A helical surface that mixes oily side chains with polar and charged ones poses a double problem: a binder must shield the former from water without stranding the latter. Here that surface belonged to the C-terminal domain-containing portion of FliG, a bacterial flagellar motor switch protein, and the binder was a 94-residue miniprotein. All structures were models, and every effect on binding was predicted from them rather than measured.

Target sequence: MANFNHQVPNKNLTGLEILANIMQHCTPQTNRNIMSGLQASMPDIVSKLRQKIITFEDLAYADSRGIQKLIKMVNMRDLAIAVVGCSEALVKNIAQNLSQNRMADFKSEITLVGQVSQNNVYEARDRIMSIVLELIESRDLFINRPGSD

Starting binder: SLFEKFLKKNSGKKAKKAKIFYSKLSKIKKNPKKEIAEIIDAVFSKVKSKKVKKILKELEKLSLDELKMLLIIYFVNGGDPEKAVEIFENLKKQ

In silico complex, binder last:
Amino acid sequence: MANFNHQVPNKNLTGLEILANIMQHCTPQTNRNIMSGLQASMPDIVSKLRQKIITFEDLAYADSRGIQKLIKMVNMRDLAIAVVGCSEALVKNIAQNLSQNRMADFKSEITLVGQVSQNNVYEARDRIMSIVLELIESRDLFINRPGSD
Amino acid sequence: SLFEKFLKKNSGKKAKKAKIFYSKLSKIKKNPKKEIAEIIDAVFSKVKSKKVKKILKELEKLSLDELKMLLIIYFVNGGDPEKAVEIFENLKKQ
């Protein structure tokens, strides 16, 4: 939805749509900085932008073939680090798209990850999200969020 | 133009992103100066820097190209208003 589903009907929201579109081409760290600044000045806009911007947790709703393509492009250590603190649904979507050999590697790396910092988690997620956004742009990965859309 | 000056001084991924963002901002059809200025105000307004506060008071004096450029510099330099204003002002002086 955020990247392919519908047009906003009210033209007075054009600036918000363009801002969200630009932010999808920014690094995750840049977007965290932008959101932090907006939270201080216009918290209602932050809520609306979050609905339009794809985050790491949205991978819970990614298509299986897209996840399989992603998994081939990331190393298992980054993936194991990135999922620390994530929803069970996200971990399930990743796990069900792994072969037995790669699942064993993933589980081994998860055991080691229990000793990494929150900064390491954000850095791993940033690296993975860069790849996710490329796959979305090339139409090799699709996310269909439930709920408000 | 400021955008051309920016591209001469910047290369690689930053210049590529700047071209993309310039194109997207140029798609604003209704009141583009107003819309871009409102975005700048929203992302800059709570920053306590004198440089940032000064440029906010003068936003209506900036041309559309200057407003686009300020916002593009902000996006490609990590979403940091103070850094963006510094780079923008240096670009204008040349």

The binder faced the target mainly with helices 2, 3 and 5. Each mutant was compared with the parent sequence, meaning the best design up to that point.

With F to E at position 75, predicted engagement with the target faded sharply. In helix 5, F75 had nestled against the target's L19, I22, C26 and I34, whereas the mutant could not be placed reliably. Burying a carboxylate among those nonpolar groups probably cost too much.

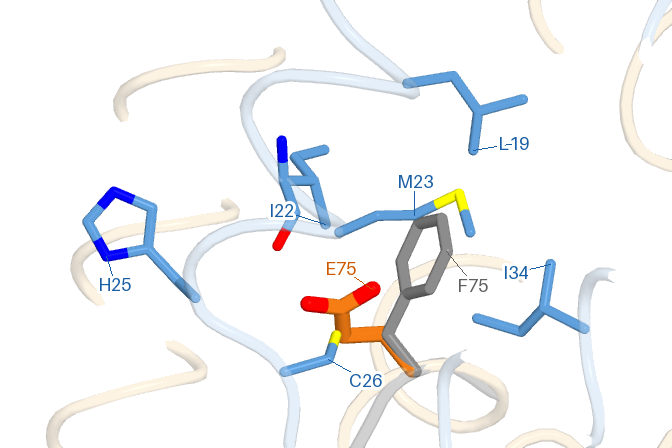
F to E at position 75 overlaid on the parent's pose near target L19, I22, C26 and I34, with the old side chain gray, the new one orange and target residues blue. These views use one predicted model apiece and draw its polar contacts as dashes; the discussion ignores those that don't recur across predictions.

Changing F to Y at position 75 rendered the binder far less sticky in the model, with no dependable binding arrangement. Tyrosine adds only a hydroxyl, but the oily patch may have offered it neither room nor a partner.

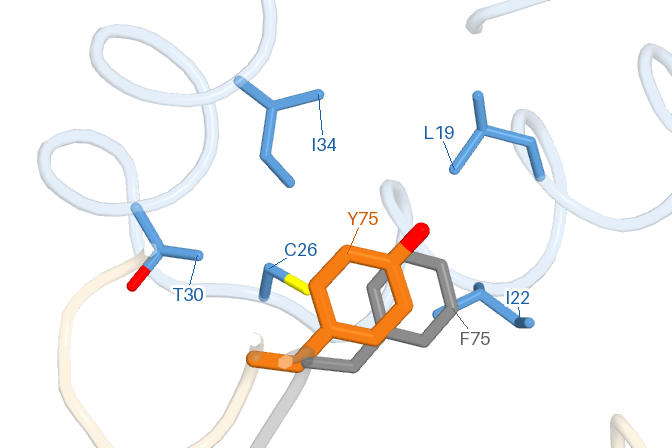
F to Y at position 75, with target L19, I22, C26 and I34.

F to Y at position 21 seemed to enhance predicted affinity. In helix 2, F21 had touched the target's I22, H25 and C26. Y21 kept the I22 contact and hydrogen-bonded to the H25 backbone, so this hydroxyl apparently had a use. Binder E38 also gained a hydrogen bond to target T14. This mutant became the parent sequence.

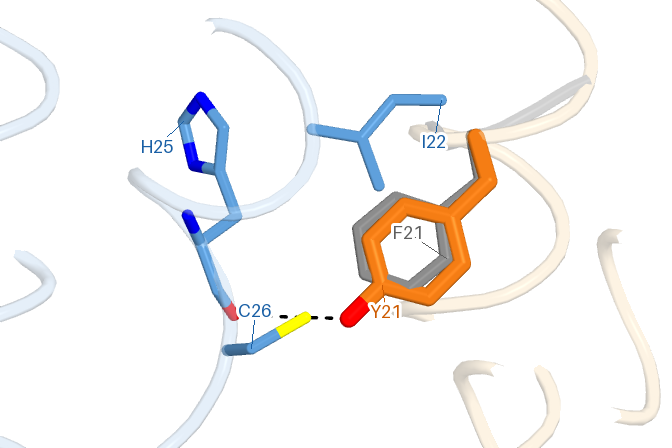
F to Y at position 21, with the old binder overlaid on the new pose near target I22, H25 and C26.

Binding was computed for I to L at position 39, and it suffered. In helix 3, I39 had rested on the target's G15 and I18; leucine met L19 instead, and the E38 bond to target T14 disappeared. Both side chains are nonpolar, so shape probably mattered.

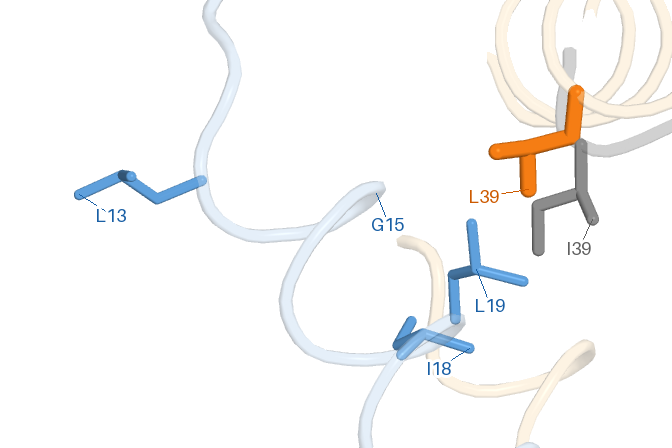
I to L at position 39, with target G15, I18 and L19.

After Y to W at position 74, modelled engagement fell steeply. Y74 in helix 5 had leaned on target I34, and tryptophan reached L19 as well. However, the binder shifted, losing the E38 bond and the contact between its K46 and target A40. The larger ring may have displaced it.

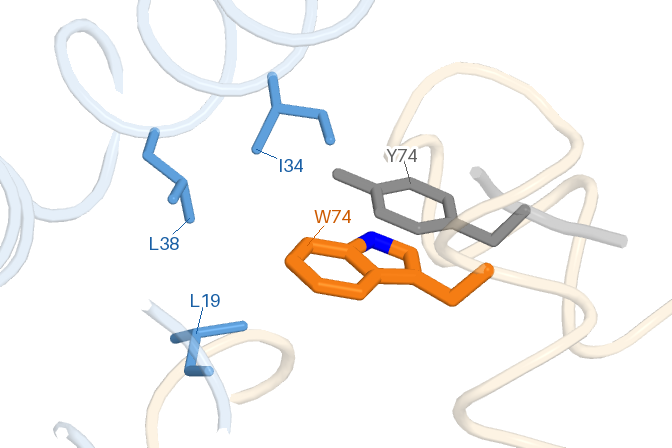
Y to W at position 74, with target L19, I34 and L38.

K to L at position 24 left the binder much less sticky in the prediction. K24 in helix 2 had lain along the target's N21, I22 and H25 while hydrogen-bonding to N21. Leucine touched N21 and I22 but could not supply that bond, a plausible cause of the decline. The E38 bond vanished too.

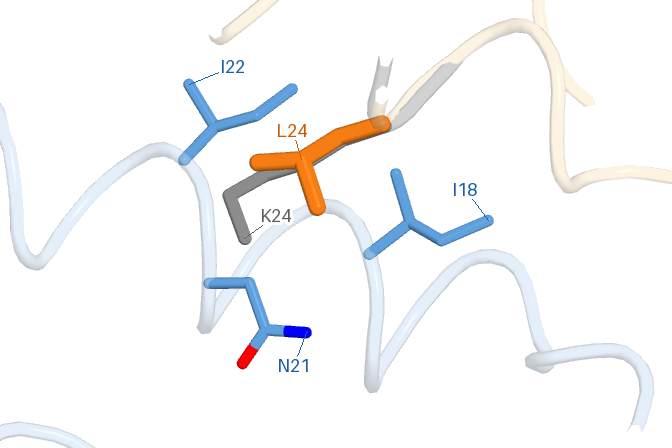
K to L at position 24, with the old binder overlaid on the new pose near target N21 and I22.

F to Y at position 75, now in the parent carrying Y21, again seemed to diminish computed affinity greatly. The packing of F75 gave way to an uncertain placement, reinforcing the inference that this patch disfavored polar groups.

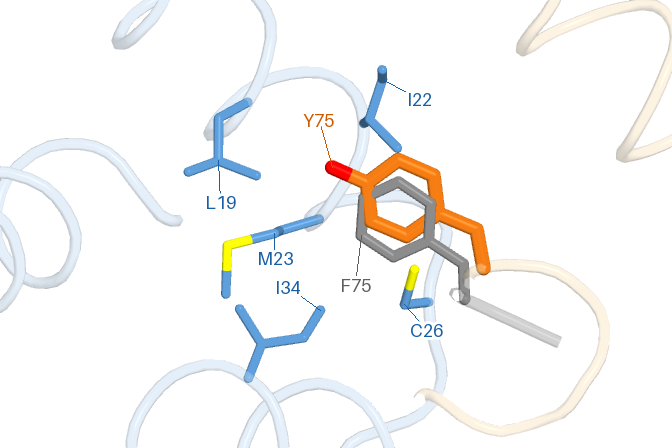
F to Y at position 75, with target L19, I22, M23, C26 and I34.

When Y to R at position 21 was evaluated, it badly hurt predicted binding, and no credible complex emerged. Arginine can donate hydrogen bonds, but its flexible, charged chain was presumably a poor substitute for a ring against target I22.

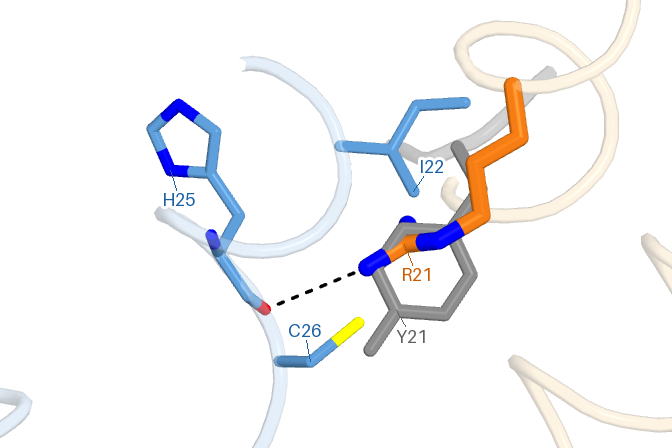
Y to R at position 21, with target I22, H25 and C26.

With F to M at position 75, expected engagement weakened greatly. Methionine still reached the target's L19, I22 and I34 but missed C26, which binder Y21 now touched, and the E38 bond was lost. Being nonpolar was apparently insufficient without phenylalanine's broad, rigid shape.

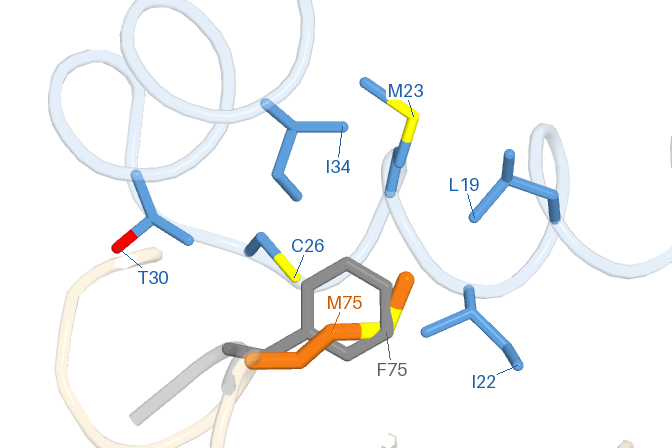
F to M at position 75, with target L19, I22, C26 and I34.

I to K at position 39 made the modelled binder far less sticky. Isoleucine's fit against target G15 and I18 was replaced by no trustworthy arrangement, perhaps because a charge was pushed into a close, water-poor space.

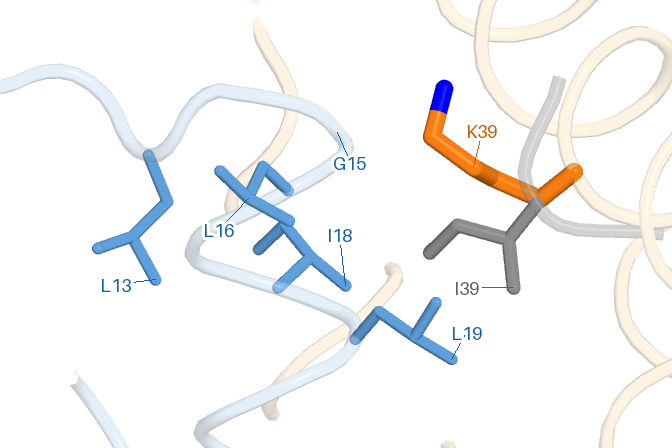
I to K at position 39, with target G15, I18 and L19.

E to M at position 35 appeared to raise predicted affinity. In helix 3, E35 had only grazed the target's T14, G15 and I18, whereas methionine settled onto G15. Glycine leaves its backbone exposed, and an uncharged chain may have covered it more cheaply. Binder Y21 gained contact with target C26, although binder A42 lost its backbone hydrogen bond to target S41. The mutation was carried forward.

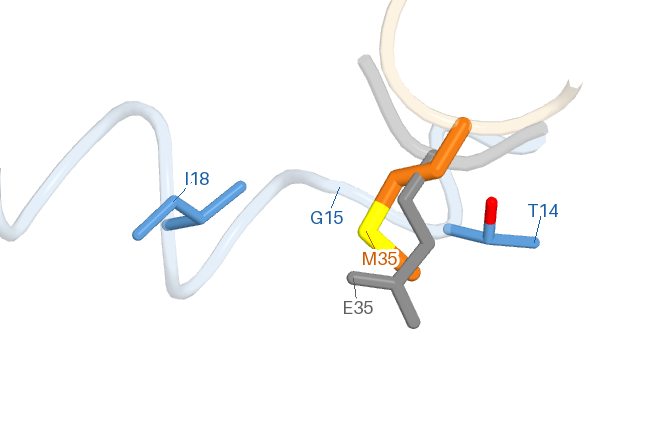
E to M at position 35, with target T14, G15 and I18.

K to V at position 46 neither helped nor hurt computed binding appreciably. This loop residue traded the target's A40 and S41 for G37 and L38, while binder V43 moved from L38 to L19. The exchanges may have balanced out, and the parent kept lysine.

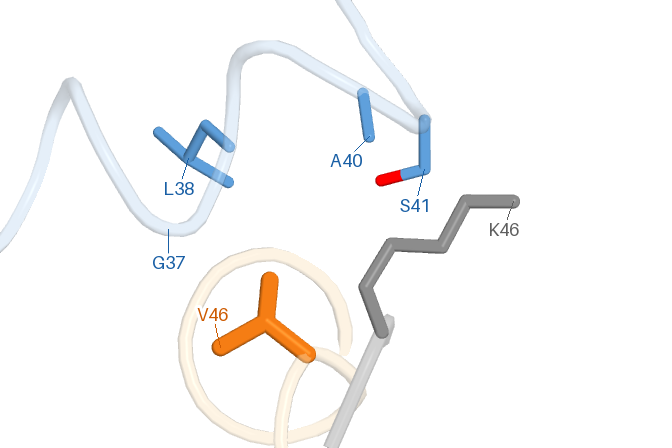
K to V at position 46, with target G37, L38, A40 and S41.

Following I to R at position 39, predicted engagement dropped drastically. I39 had sat against target G15, but the arginine mutant found no convincing placement. As with lysine, a long, charged chain seemed ill suited to this spot.

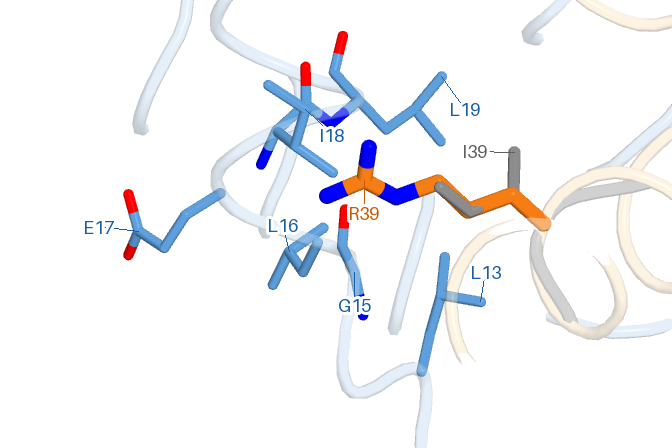
I to R at position 39 overlaid on the parent's pose near target G15, I18 and L19.

V to Q at position 43 rendered the binder much less sticky by prediction. V43 in helix 3 had pressed on target L38, and with glutamine the binding mode became unclear. A longer chain ending in an amide probably fitted poorly beside that leucine.

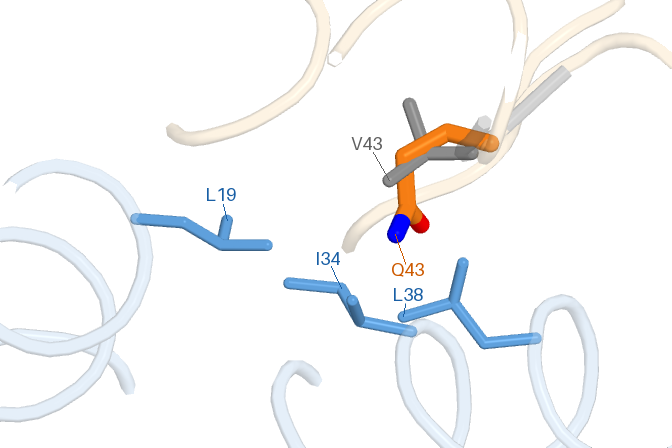
V to Q at position 43 overlaid on the parent's pose near target L19, I34 and L38.

G to A at position 78 seemed to reduce modelled affinity severely. This loop position kept its backbone hydrogen bond to target N33, so local contacts did not explain the result. Elsewhere, the E38 bond and a salt bridge from binder K13 to target E123 were lost. The loop may have needed glycine's conformational freedom.

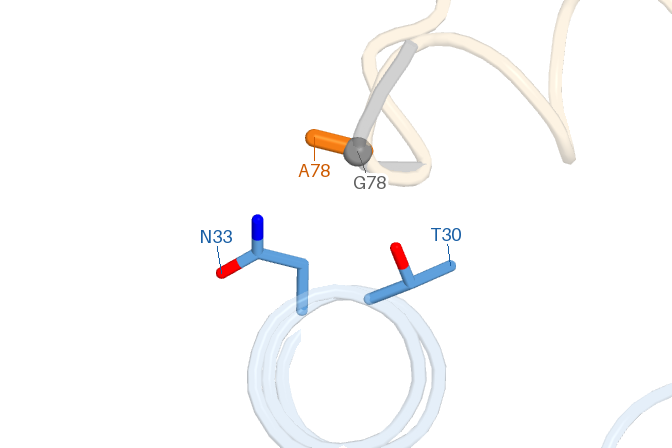
G to A at position 78, with target T30 and N33.

Binding was assessed for K to Y at position 24 and was predicted to decline. Tyrosine preserved packing on the target's N21, I22 and H25 but, like leucine, lacked the hydrogen bond to N21. The K13 salt bridge and E38 bond also went. Packing alone apparently could not replace lysine's amino group.

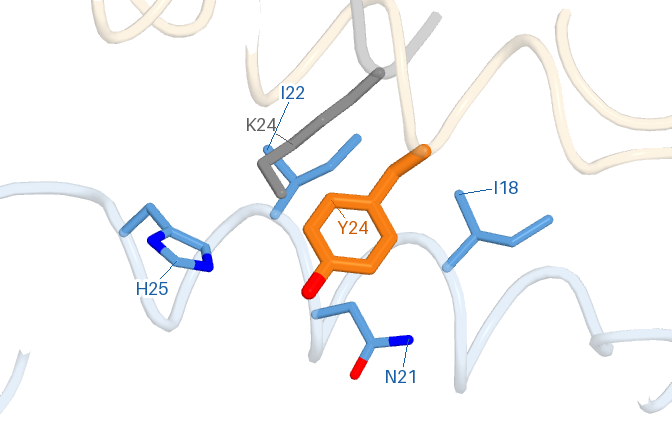
K to Y at position 24, with target N21, I22 and H25.

With K to F at position 13, computed engagement intensified. This helix 2 position gave up its salt bridge to target E123 and laid a ring against E123 and D126. Binder K16 and K17 both gained salt bridges to D126, and binder I20 met target H25. Exposed salt bridges are often worth little, and these new contacts probably outweighed the loss. This mutant became the parent sequence.

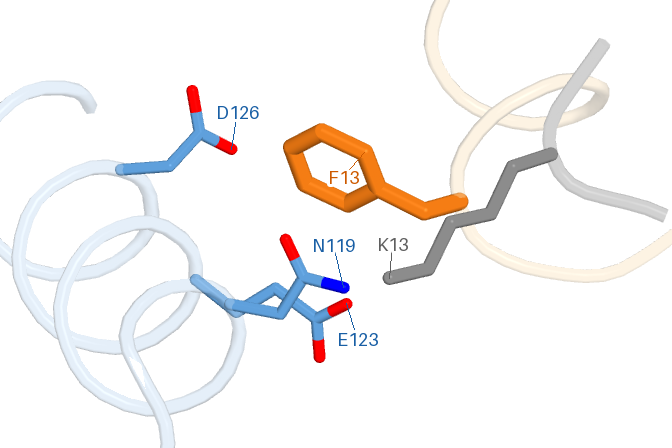
K to F at position 13, with target E123 and D126.

I to L at position 20 left the binder about as sticky in the model. Both side chains touched target H25 from helix 2, suggesting tolerance for either shape. Binder F13 gained target Y122, while binder Y21 lost packing on H25. Isoleucine was retained.

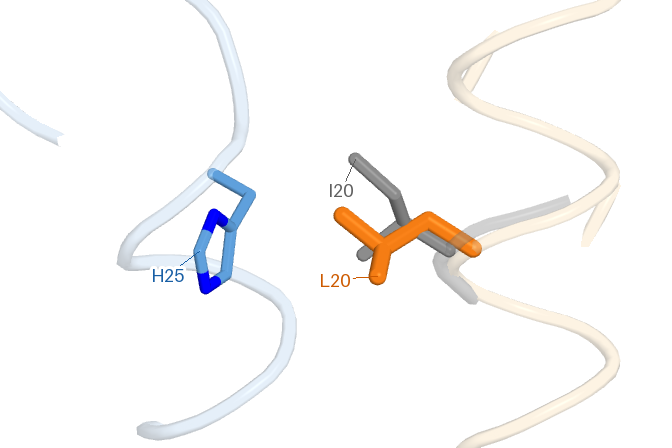
I to L at position 20, with target H25.

The best design combined F to Y at position 21, E to M at position 35 and K to F at position 13. It was predicted to bind far better than the starting binder, through a confidently modelled interface.

Final binder: SLFEKFLKKNSGFKAKKAKIYYSKLSKIKKNPKKMIAEIIDAVFSKVKSKKVKKILKELEKLSLDELKMLLIIYFVNGGDPEKAVEIFENLKKQ

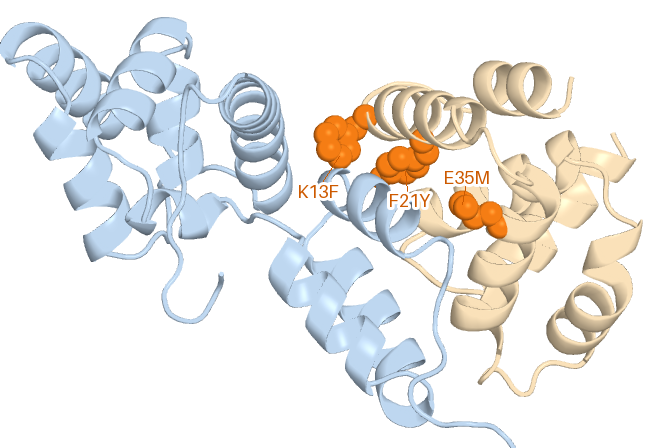
The whole final complex, with the target pale blue, the binder pale orange and side chains that differ from the start as orange spheres.

For this target, the predictions favored a closely fitted nonpolar core: binder F75 against the target's L19, I22, C26 and I34, supported by Y74 on I34, V43 on L38, and I39 and M35 over G15. Around it they favored a ring at binder position 21 that could hydrogen-bond to the target's H25 backbone, lysine at 24 to bond with N21, and glycine at 78 beside N33. The bond from binder E38 to target T14 was missing in many weaker mutants, though its contribution was never isolated. At the target's acidic E123 and D126, the models preferred phenylalanine at binder position 13, with K16 and K17 supplying the charge.

Binder positions 20 and 46 each tolerated the substitution tried. The predictions argued against polar or charged side chains at 39, 43 and 75, arginine at 21, extra bulk at 74 or 78, and even nonpolar replacements that altered the shape of I39 or F75.